# A nanobody against a bacterial DUF4258 protein

A tryptophan stands out on this part of the target. It sits in a loop between a helix and a strand, offering a broad aromatic ring among polar neighbours. The target is a bacterial DUF4258 domain-containing protein, possibly a single domain of it, and the binder is a nanobody (VHH).

Target: MQNRHNNLPIMFSSHAKDSMRKRGADEGDIIKTIQQSQWQEAKEGRFEAKLDFPYNKDWNKKHYSTKQVNPVFVIEQGRVVVITVYVFYFN

Starting binder: QVQLQESGGGLVQPGGSLRLSCAASGDVSSILMMGWYRQSPGKQRELVATITNGGVTDHVYSVKGRFTISRENAKNAWYLQMNSLKPEDTGVYYCHAILRRGIQSWGQGTQVTVSS

Co-folded model of the target and the binder:
Amino acid sequence: MQNRHNNLPIMFSSHAKDSMRKRGADEGDIIKTIQQSQWQEAKEGRFEAKLDFPYNKDWNKKHYSTKQVNPVFVIEQGRVVVITVYVFYFN
Amino acid sequence: QVQLQESGGGLVQPGGSLRLSCAASGDVSSILMMGWYRQSPGKQRELVATITNGGVTDHVYSVKGRFTISRENAKNAWYLQMNSLKPEDTGVYYCHAILRRGIQSWGQGTQVTVSS
Repeated sequence: MQNRHNNLPIMFSSHAKDSMRKRGADEGDIIKTIQQSQWQEAKEGRFEAKLDFPYNKDWNKKHYSTKQVNPVFVIEQGRVVVITVYVFYFN
Repeated sequence: QVQLQESGGGLVQPGGSLRLSCAASGDVSSILMMGWYRQSPGKQRELVATITNGGVTDHVYSVKGRFTISRENAKNAWYLQMNSLKPEDTGVYYCHAILRRGIQSWGQGTQVTVSS
């Protein structure tokens, strides 16, 4: 067996994809958040991570400087499976 | 970094039992989840069981009720109790850790052979 340095593959559930569309996160945001932020254990064996992104754009006709992306995920069969994502916009 | 070392593999008859151990060293406080995987000859490595730092366990259907993953908090050690062993359980068993940020660490593997 070789030591491995690669991160786990990341998959998105259909519910996660719906949440991404509704809340303004893309796959790149979520992948970066999972790979670059510290994971915290949530309820029922789930994990979460959070990352702030510069935004400086309008969301729902209001300007925000920052977007925080907060995926909730599980580890299944050696893969990260994103269950949902929360997104927060603020100044 | 975390180093993992498995032990407890061997040859056993069908219906028998084995207990696998995984000892962790290094930055063990960074471990969020431990797991056991196995690889049968000619097959892909597959998950067997996981346990989170918070104690939540999960087992794949083929081993549920026969295998139990557990942790000994004081020793940075994890176990896989394997009961009612079947020939299809034969393979190399690997201890696996998921650290913060999703970094993985693997042990070297221990052979389990179930043969009549």

Nothing here is measured: all structures and effects on binding are computed. Residues are numbered sequentially along each chain, without an antibody numbering scheme. Each candidate is built from the best design so far and compared with it.

## The three binder loops

The starting binder has no reliable placement on the target, so its residues have no contacts to describe. The first candidate makes one swap in each binding loop: L32Y in CDR1, G54H in CDR2 and I103Y in CDR3. It is predicted to stick to the target less well than the start. All three new side chains are aromatic, but the placement remains uncertain and offers no explanation.

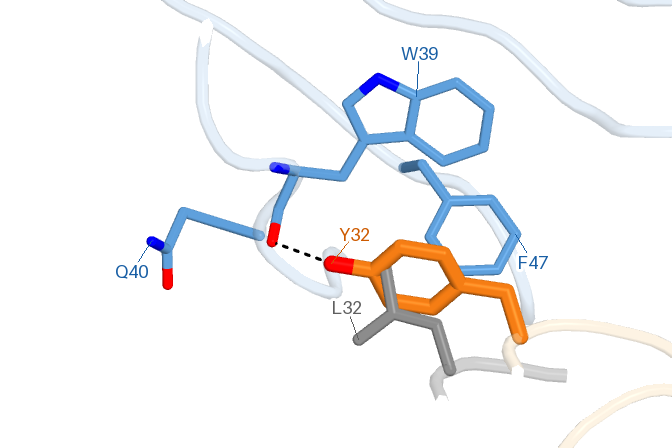
Binder swap L32Y with target W39, Q40 and F47; in the close-ups, the old side chain is gray, the new one orange and target residues blue. The close-ups each come from a single predicted structure, whose polar contacts are dashed; the text goes by what most predictions agree on, which may be fewer bonds.

The next candidate combines T52R in CDR2 with R101Y and G102F in CDR3. The computed effect on binding is unfavorable. Moving a positive charge between loops and adding aromatic rings leaves the complex unresolved, and no single swap can be blamed.

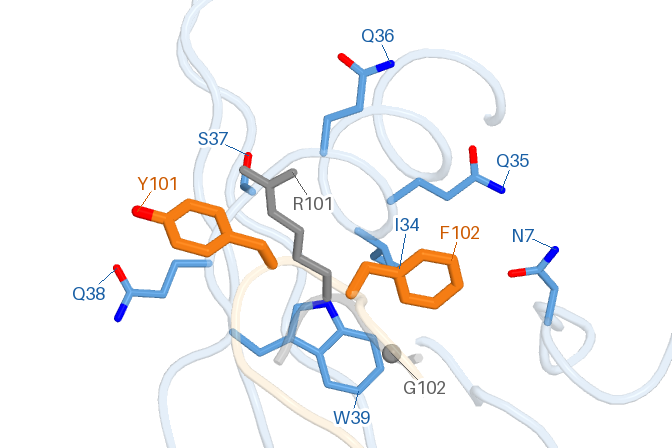
Binder swaps R101Y and G102F with target N7 and I34 through W39.

L32M alone replaces a branched CDR1 side chain with a more flexible hydrophobic one. For binding to the target, the prediction is unfavorable. Again no dependable contacts emerge to say why, and the start remains the best design so far.

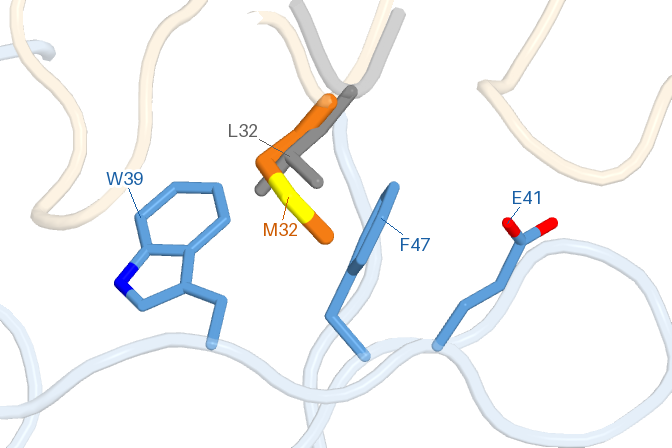
Binder swap L32M with target W39, E41 and F47.

## CDR2 and the loops beside it

G54R puts a long, positively charged side chain on a CDR2 glycine with no established contacts. Carrying it, the nanobody is probably a stronger binder than the start, and this becomes the best design so far.

The complex now has a credible arrangement. Binder R54 lies against target strand residues E41 and A42. Its backbone hydrogen-bonds to E41, while its side chain hydrogen-bonds to the backbone of both. Arginine has the reach and the donors to engage exposed backbone carbonyls, which plausibly anchors the loop. Despite the nearby glutamate, no salt bridge is seen.

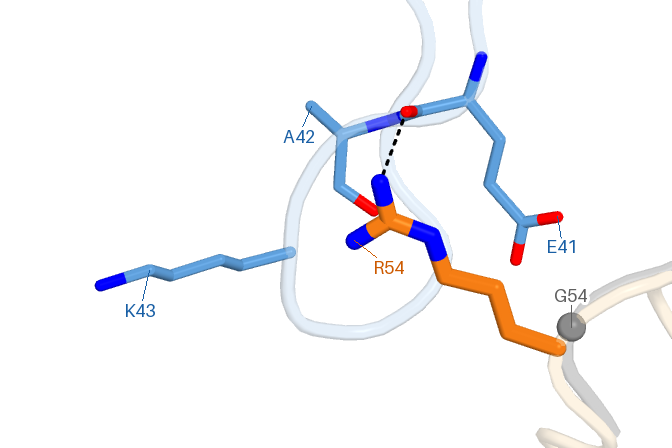
Binder swap G54R with target E41, A42 and K43.

T52L replaces a CDR2 threonine that rests against target E41 and hydrogen-bonds to it. The resulting binder is predicted to stick less well than the best design so far. Its placement becomes uncertain, probably because leucine is bulkier and has no hydroxyl to offer the glutamate.

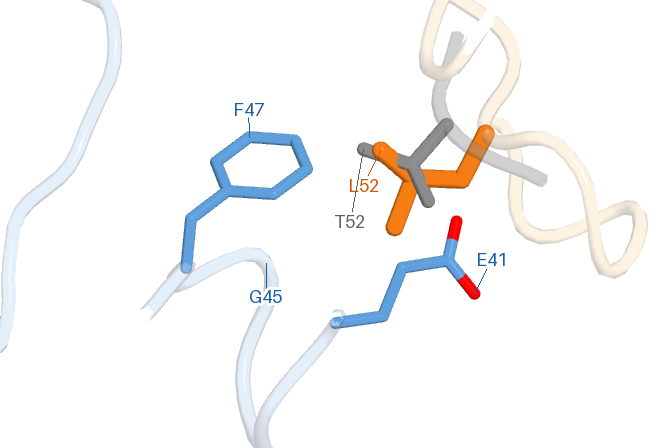
Binder swap T52L with target E41, G45 and F47.

Another candidate pairs T52L with M33E in CDR1, where the methionine lies against target F47 and I75. The computed effect on binding is strongly unfavorable, and no clear binding mode survives. The drop exceeds that for T52L alone, suggesting a further cost for putting a carboxylate against two hydrophobic side chains.

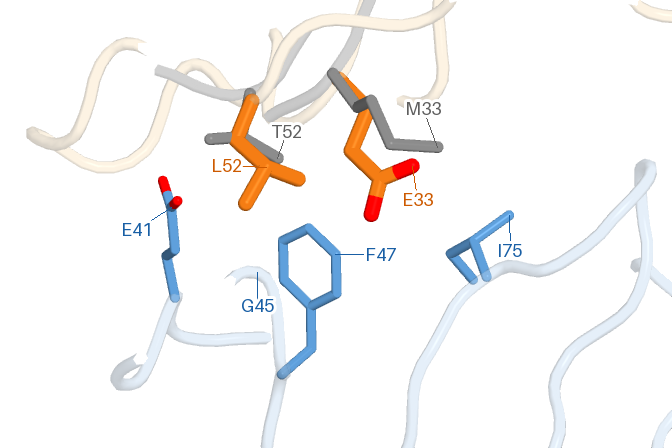
Binder swaps M33E and T52L, laid onto the earlier design's pose, with target E41, G45, F47 and I75.

M33V, R54E and R101G come together. Binder M33 touches target F47 and I75, R54 holds target E41 and A42, and R101 in CDR3 leans on target Q36 and S37. For binding, the prediction is very unfavorable. The model cannot place this variant with confidence. Shortening a hydrophobic side chain, setting a negative charge beside target E41 and removing a CDR3 side chain could each contribute.

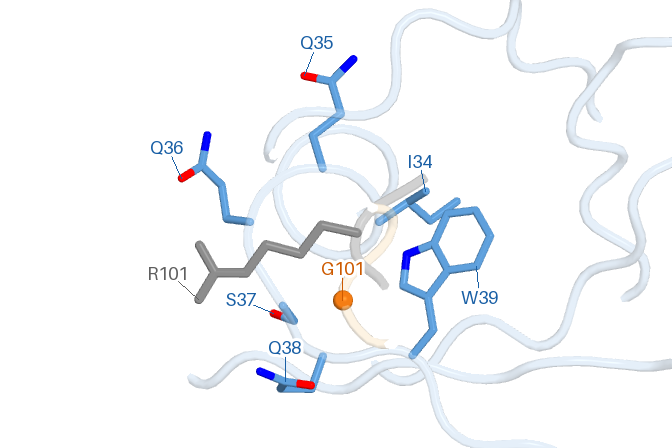
Binder swap R101G with target I34 through W39.

R54V, R101S and I103L alter the same two arginines, along with a CDR3 isoleucine that only grazes target N6. Carrying them, the nanobody is probably a weaker binder than the best design so far. It docks differently, with binder V54 against target W59, Y64 and Y89, while binder S101 and L103 find no lasting partner. Valine cannot make arginine's side-chain hydrogen bonds, which may help explain the move.

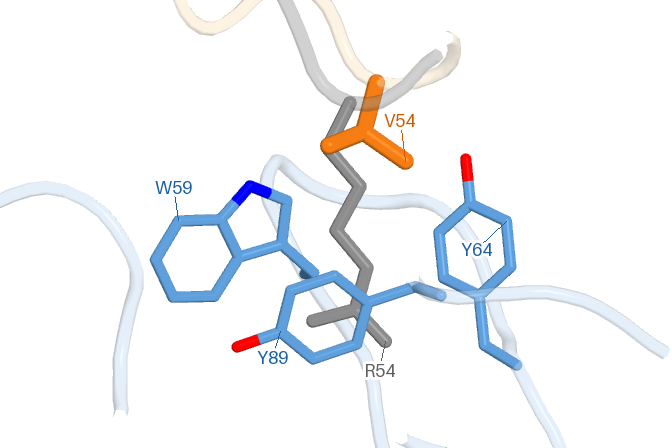
Binder swap R54V, with the old binder laid onto the new pose, beside target W59, Y64 and Y89.

## CDR3 with its CDR1 and CDR2 partners

The next candidate combines L32M, I103F and S105D. Binder L32 rests on target F47 and on the loop tryptophan, W39. Binder I103 grazes target N6, and S105, also in CDR3, has no consistent contact. This binder is predicted to stick better than the best design so far, and all three swaps are carried forward.

Binder M32 keeps both aromatic partners, F103 settles against target N7, and D105 just reaches target R4. Elsewhere, binder I98 gains contact with target L8, and binder G102 forms a backbone-to-backbone hydrogen bond with that residue, although R54 loses its bond to target A42. Closer engagement of the target's N-terminal loop may explain the gain. No swap earns individual credit, and L32M alone was unfavorable in the starting binder.

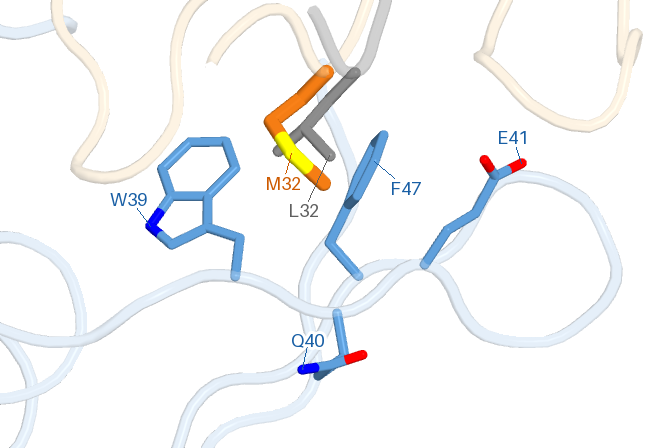
Binder swap L32M with target W39, Q40, E41 and F47.

N53G and R100Q follow. In CDR2, binder N53 hydrogen-bonds to target E41 through its backbone; in CDR3, R100 lies against target Q38. The computed effect on binding is strongly favorable, and the pair joins the best design so far.

Binder G53 preserves the backbone bond, which needs no side chain. Binder Q100 touches both target Q38 and W39 and hydrogen-bonds to the backbone of W39. Binder Q104 also gains a backbone hydrogen bond to target R4. Glutamine's amide seems well matched to the tryptophan's loop, and glycine may let CDR2 turn more easily, but their contributions cannot be separated.

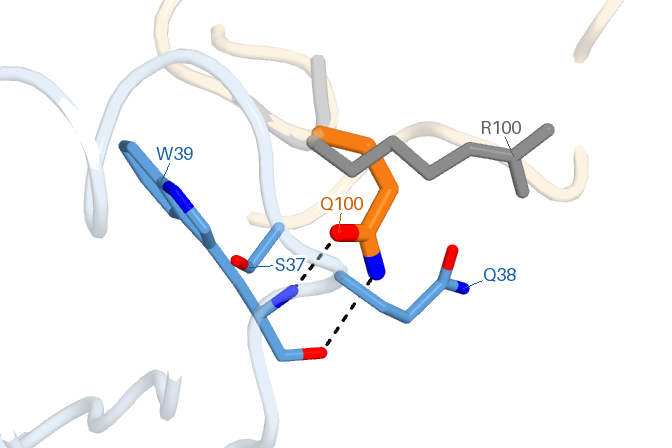
Binder swap R100Q with target S37, Q38 and W39.

G53R, R54G and Q100I change both CDR2 residues that bond to target E41 through their backbones, plus the glutamine at target Q38 and W39. For binding, the prediction is very unfavorable.

Binder R53 hardly reaches target E41, G54 retains only its backbone bond, and I100 has no stable contact. Binder R101 leaves target S37, and target R4 loses both its hydrogen bond from Q104 and a salt bridge with binder D105. An arginine one position earlier does not reproduce R54's contacts, and isoleucine cannot supply glutamine's hydrogen bond. Both probably matter.

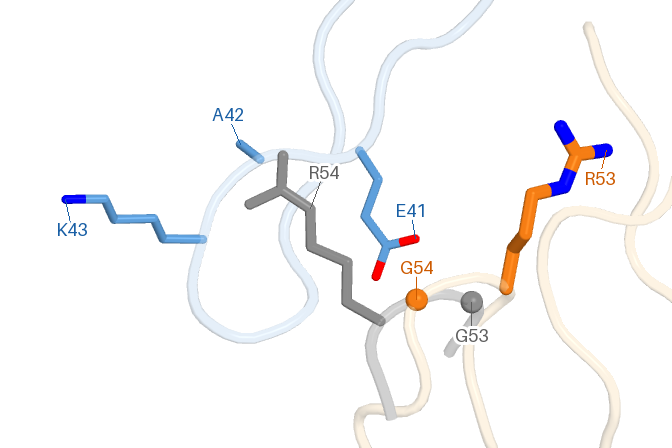
Binder swaps R54G and G53R with target E41, A42 and K43.

## Along CDR3 and back to CDR2

I98M, Q100H and F103T all fall in CDR3. Binder I98 sits against target L8, W39 and I75, Q100 engages target Q38 and W39, and F103 now only brushes target R4 and N6. With these swaps, the nanobody is probably a much weaker binder than the best design so far.

Binder M98 adds target F47 to its partners, T103 skims target H5, N6 and N7, and R101 gains a hydrogen bond to the backbone of target Q36. However, binder H100 keeps only target Q38, and binder Q1 and Q104 lose their contacts with target R4. The losses at W39 and R4 may outweigh the additions.

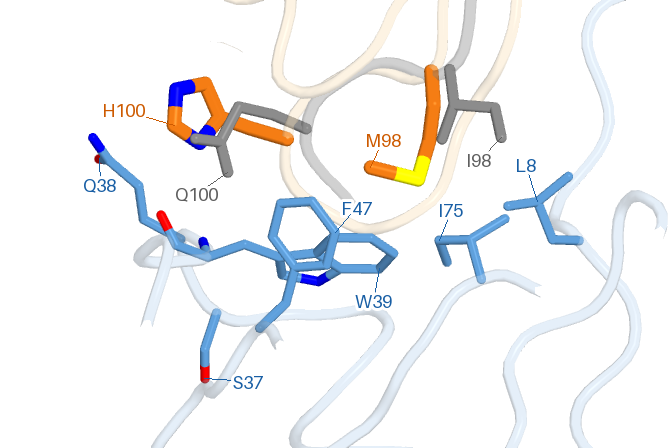
Binder swaps I98M and Q100H with target L8, S37, Q38, W39, F47 and I75.

G102H adds a ring to a CDR3 glycine that lightly touches target N6, N7, L8 and W39. The binder bearing it is predicted to stick far less well than the best design so far.

Locally, binder H102 looks productive: it lies against target N7, L8, Q35 and W39, hydrogen-bonds to N7 and pairs its backbone with that of L8. Yet binder Q104 loses its bond to target R4. The contacts alone hardly explain so large a drop. Glycine may permit a loop shape that a bulky residue disturbs.

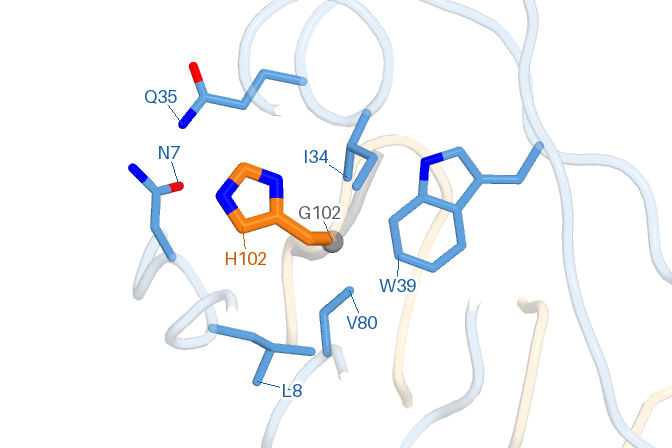
Binder swap G102H with target N7, L8, I34, Q35, W39 and V80.

I98E, G102M and D105S change that glycine along with the isoleucine against target L8, W39 and I75 and the aspartate paired with target R4. The computed effect on binding is strongly unfavorable, and the docking becomes unreliable. A charge in a hydrophobic patch, added bulk in the loop and a missing salt bridge are all plausible causes.

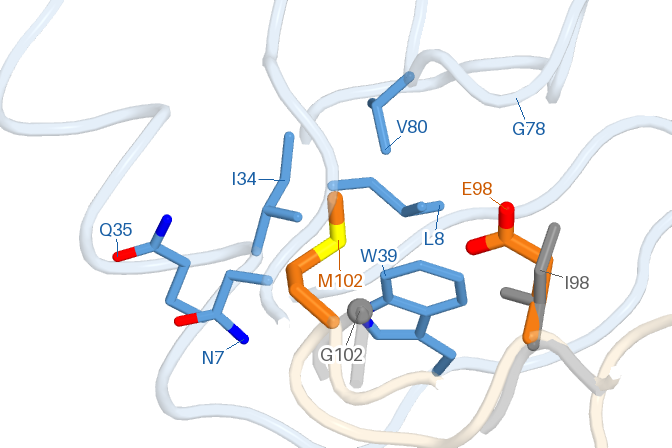
Binder swaps I98E and G102M, laid onto the earlier design's pose, with target N7, L8, I34, Q35, W39, G78 and V80.

T52I, R54G and Q100R replace two binder residues that hydrogen-bond to target E41 and one that bonds to the backbone of target W39. For binding, the prediction is very unfavorable. No trustworthy placement remains, consistent with losing polar anchors in two loops at once, although the share of each swap is unknown.

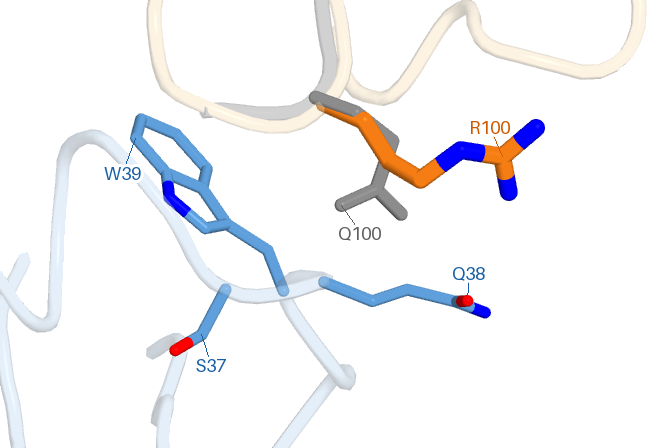
Binder swap Q100R with target S37, Q38 and W39.

## The CDR3 turn and the target's N-terminal loop

G102H and F103H change adjacent binder residues with only light contacts: G102 with target N6, N7, L8 and W39, and F103 with target R4 and N6. Carrying both, the nanobody is probably a much weaker binder than the best design so far.

Binder H102 touches target N7, L8, I10, I34, Q35 and W39 and hydrogen-bonds to the backbone of L8. Binder H103 grazes target N7, and R101 gains a bond to the backbone of target Q36. Meanwhile, binder Q1, Q104 and D105 all lose their interactions with target R4. The second histidine does not rescue the first, and the loop may again be displaced.

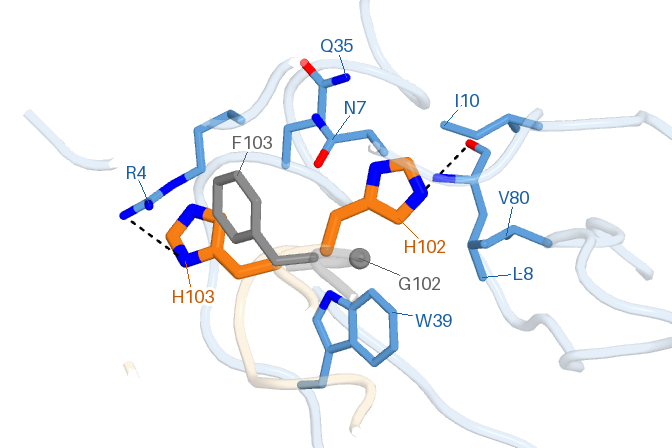
Binder swaps G102H and F103H with target R4, N7, L8, I10, Q35, W39 and V80.

G102Y places a larger ring on the same glycine beside target N6, N7, L8 and W39. This binder is predicted to stick far less well than the best design so far.

Binder Y102 reaches target N6, L8, I10, I34, Q35, W39 and V80 and hydrogen-bonds to the backbone of L8, while binder R101 loses target Q35. That small loss does not account for the result. With tyrosine and histidine each unfavorable alone, the likelier inference is that this position needs glycine's small size or backbone freedom. More contacts do not guarantee better predicted binding.

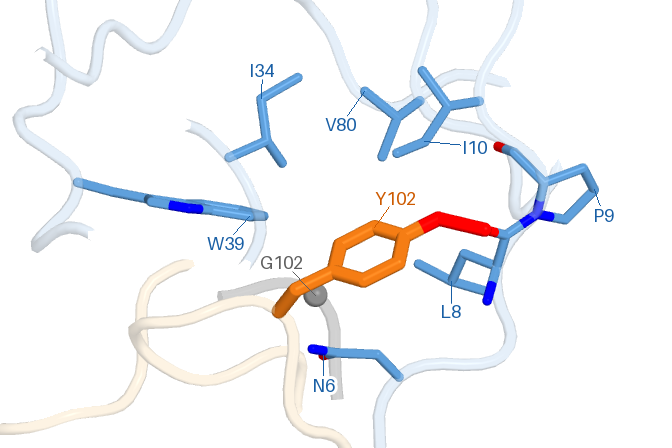
Binder swap G102Y with target N6, L8, P9, I10, I34, W39 and V80.

## What the target wants

The best design overall carries L32M, N53G, G54R, R100Q, I103F and S105D. It has a confidently modelled interface and is predicted to bind far better than the start.

Final binder: QVQLQESGGGLVQPGGSLRLSCAASGDVSSIMMMGWYRQSPGKQRELVATITGRGVTDHVYSVKGRFTISRENAKNAWYLQMNSLKPEDTGVYYCHAILQRGFQDWGQGTQVTVSS

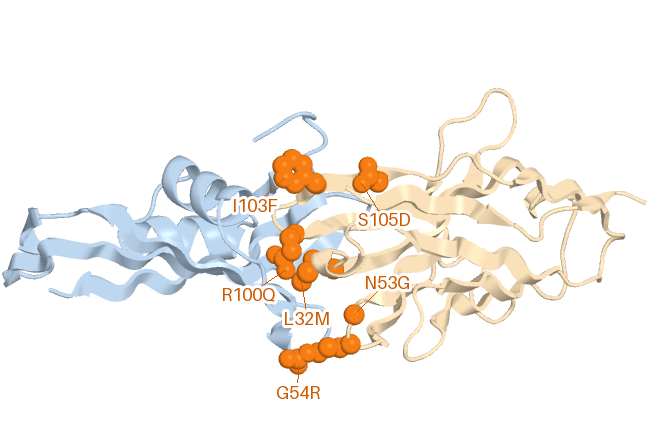
The whole final complex, with the target pale blue, the binder pale orange and side chains that differ from the start as orange spheres.

The predictions favor a hydrophobic centre surrounded by well-placed hydrogen bonds. Binder M32, M33 and I98 cover target L8, W39, F47 and I75, a patch that appears to want nonpolar side chains. At target E41, the favored CDR2 has a small hydroxyl-bearing residue at 52, glycine at 53 and arginine at 54. The arginine and threonine have the clearest support, since each was tested by a single swap.

In CDR3, the predictions favor glutamine at 100 to reach the backbone of target W39, glycine at 102, and aspartate at 105 to pair with target R4, which binder Q1 and Q104 also hold. Binder R101 lies along target Q35 through S37. At the edges, binder V56 meets target E44 and G45, and framework L47 meets target Q77; neither binder position was varied.

The predictions argue against acidic residues at binder positions 33 and 98, hydrophobic replacements for T52, removing or shifting R54, and bulky rings at 102. Much of that evidence comes from combined swaps, but the recurring preference is to preserve the hydrogen bonds at target E41, W39 and R4, even when a larger side chain would touch more of the target.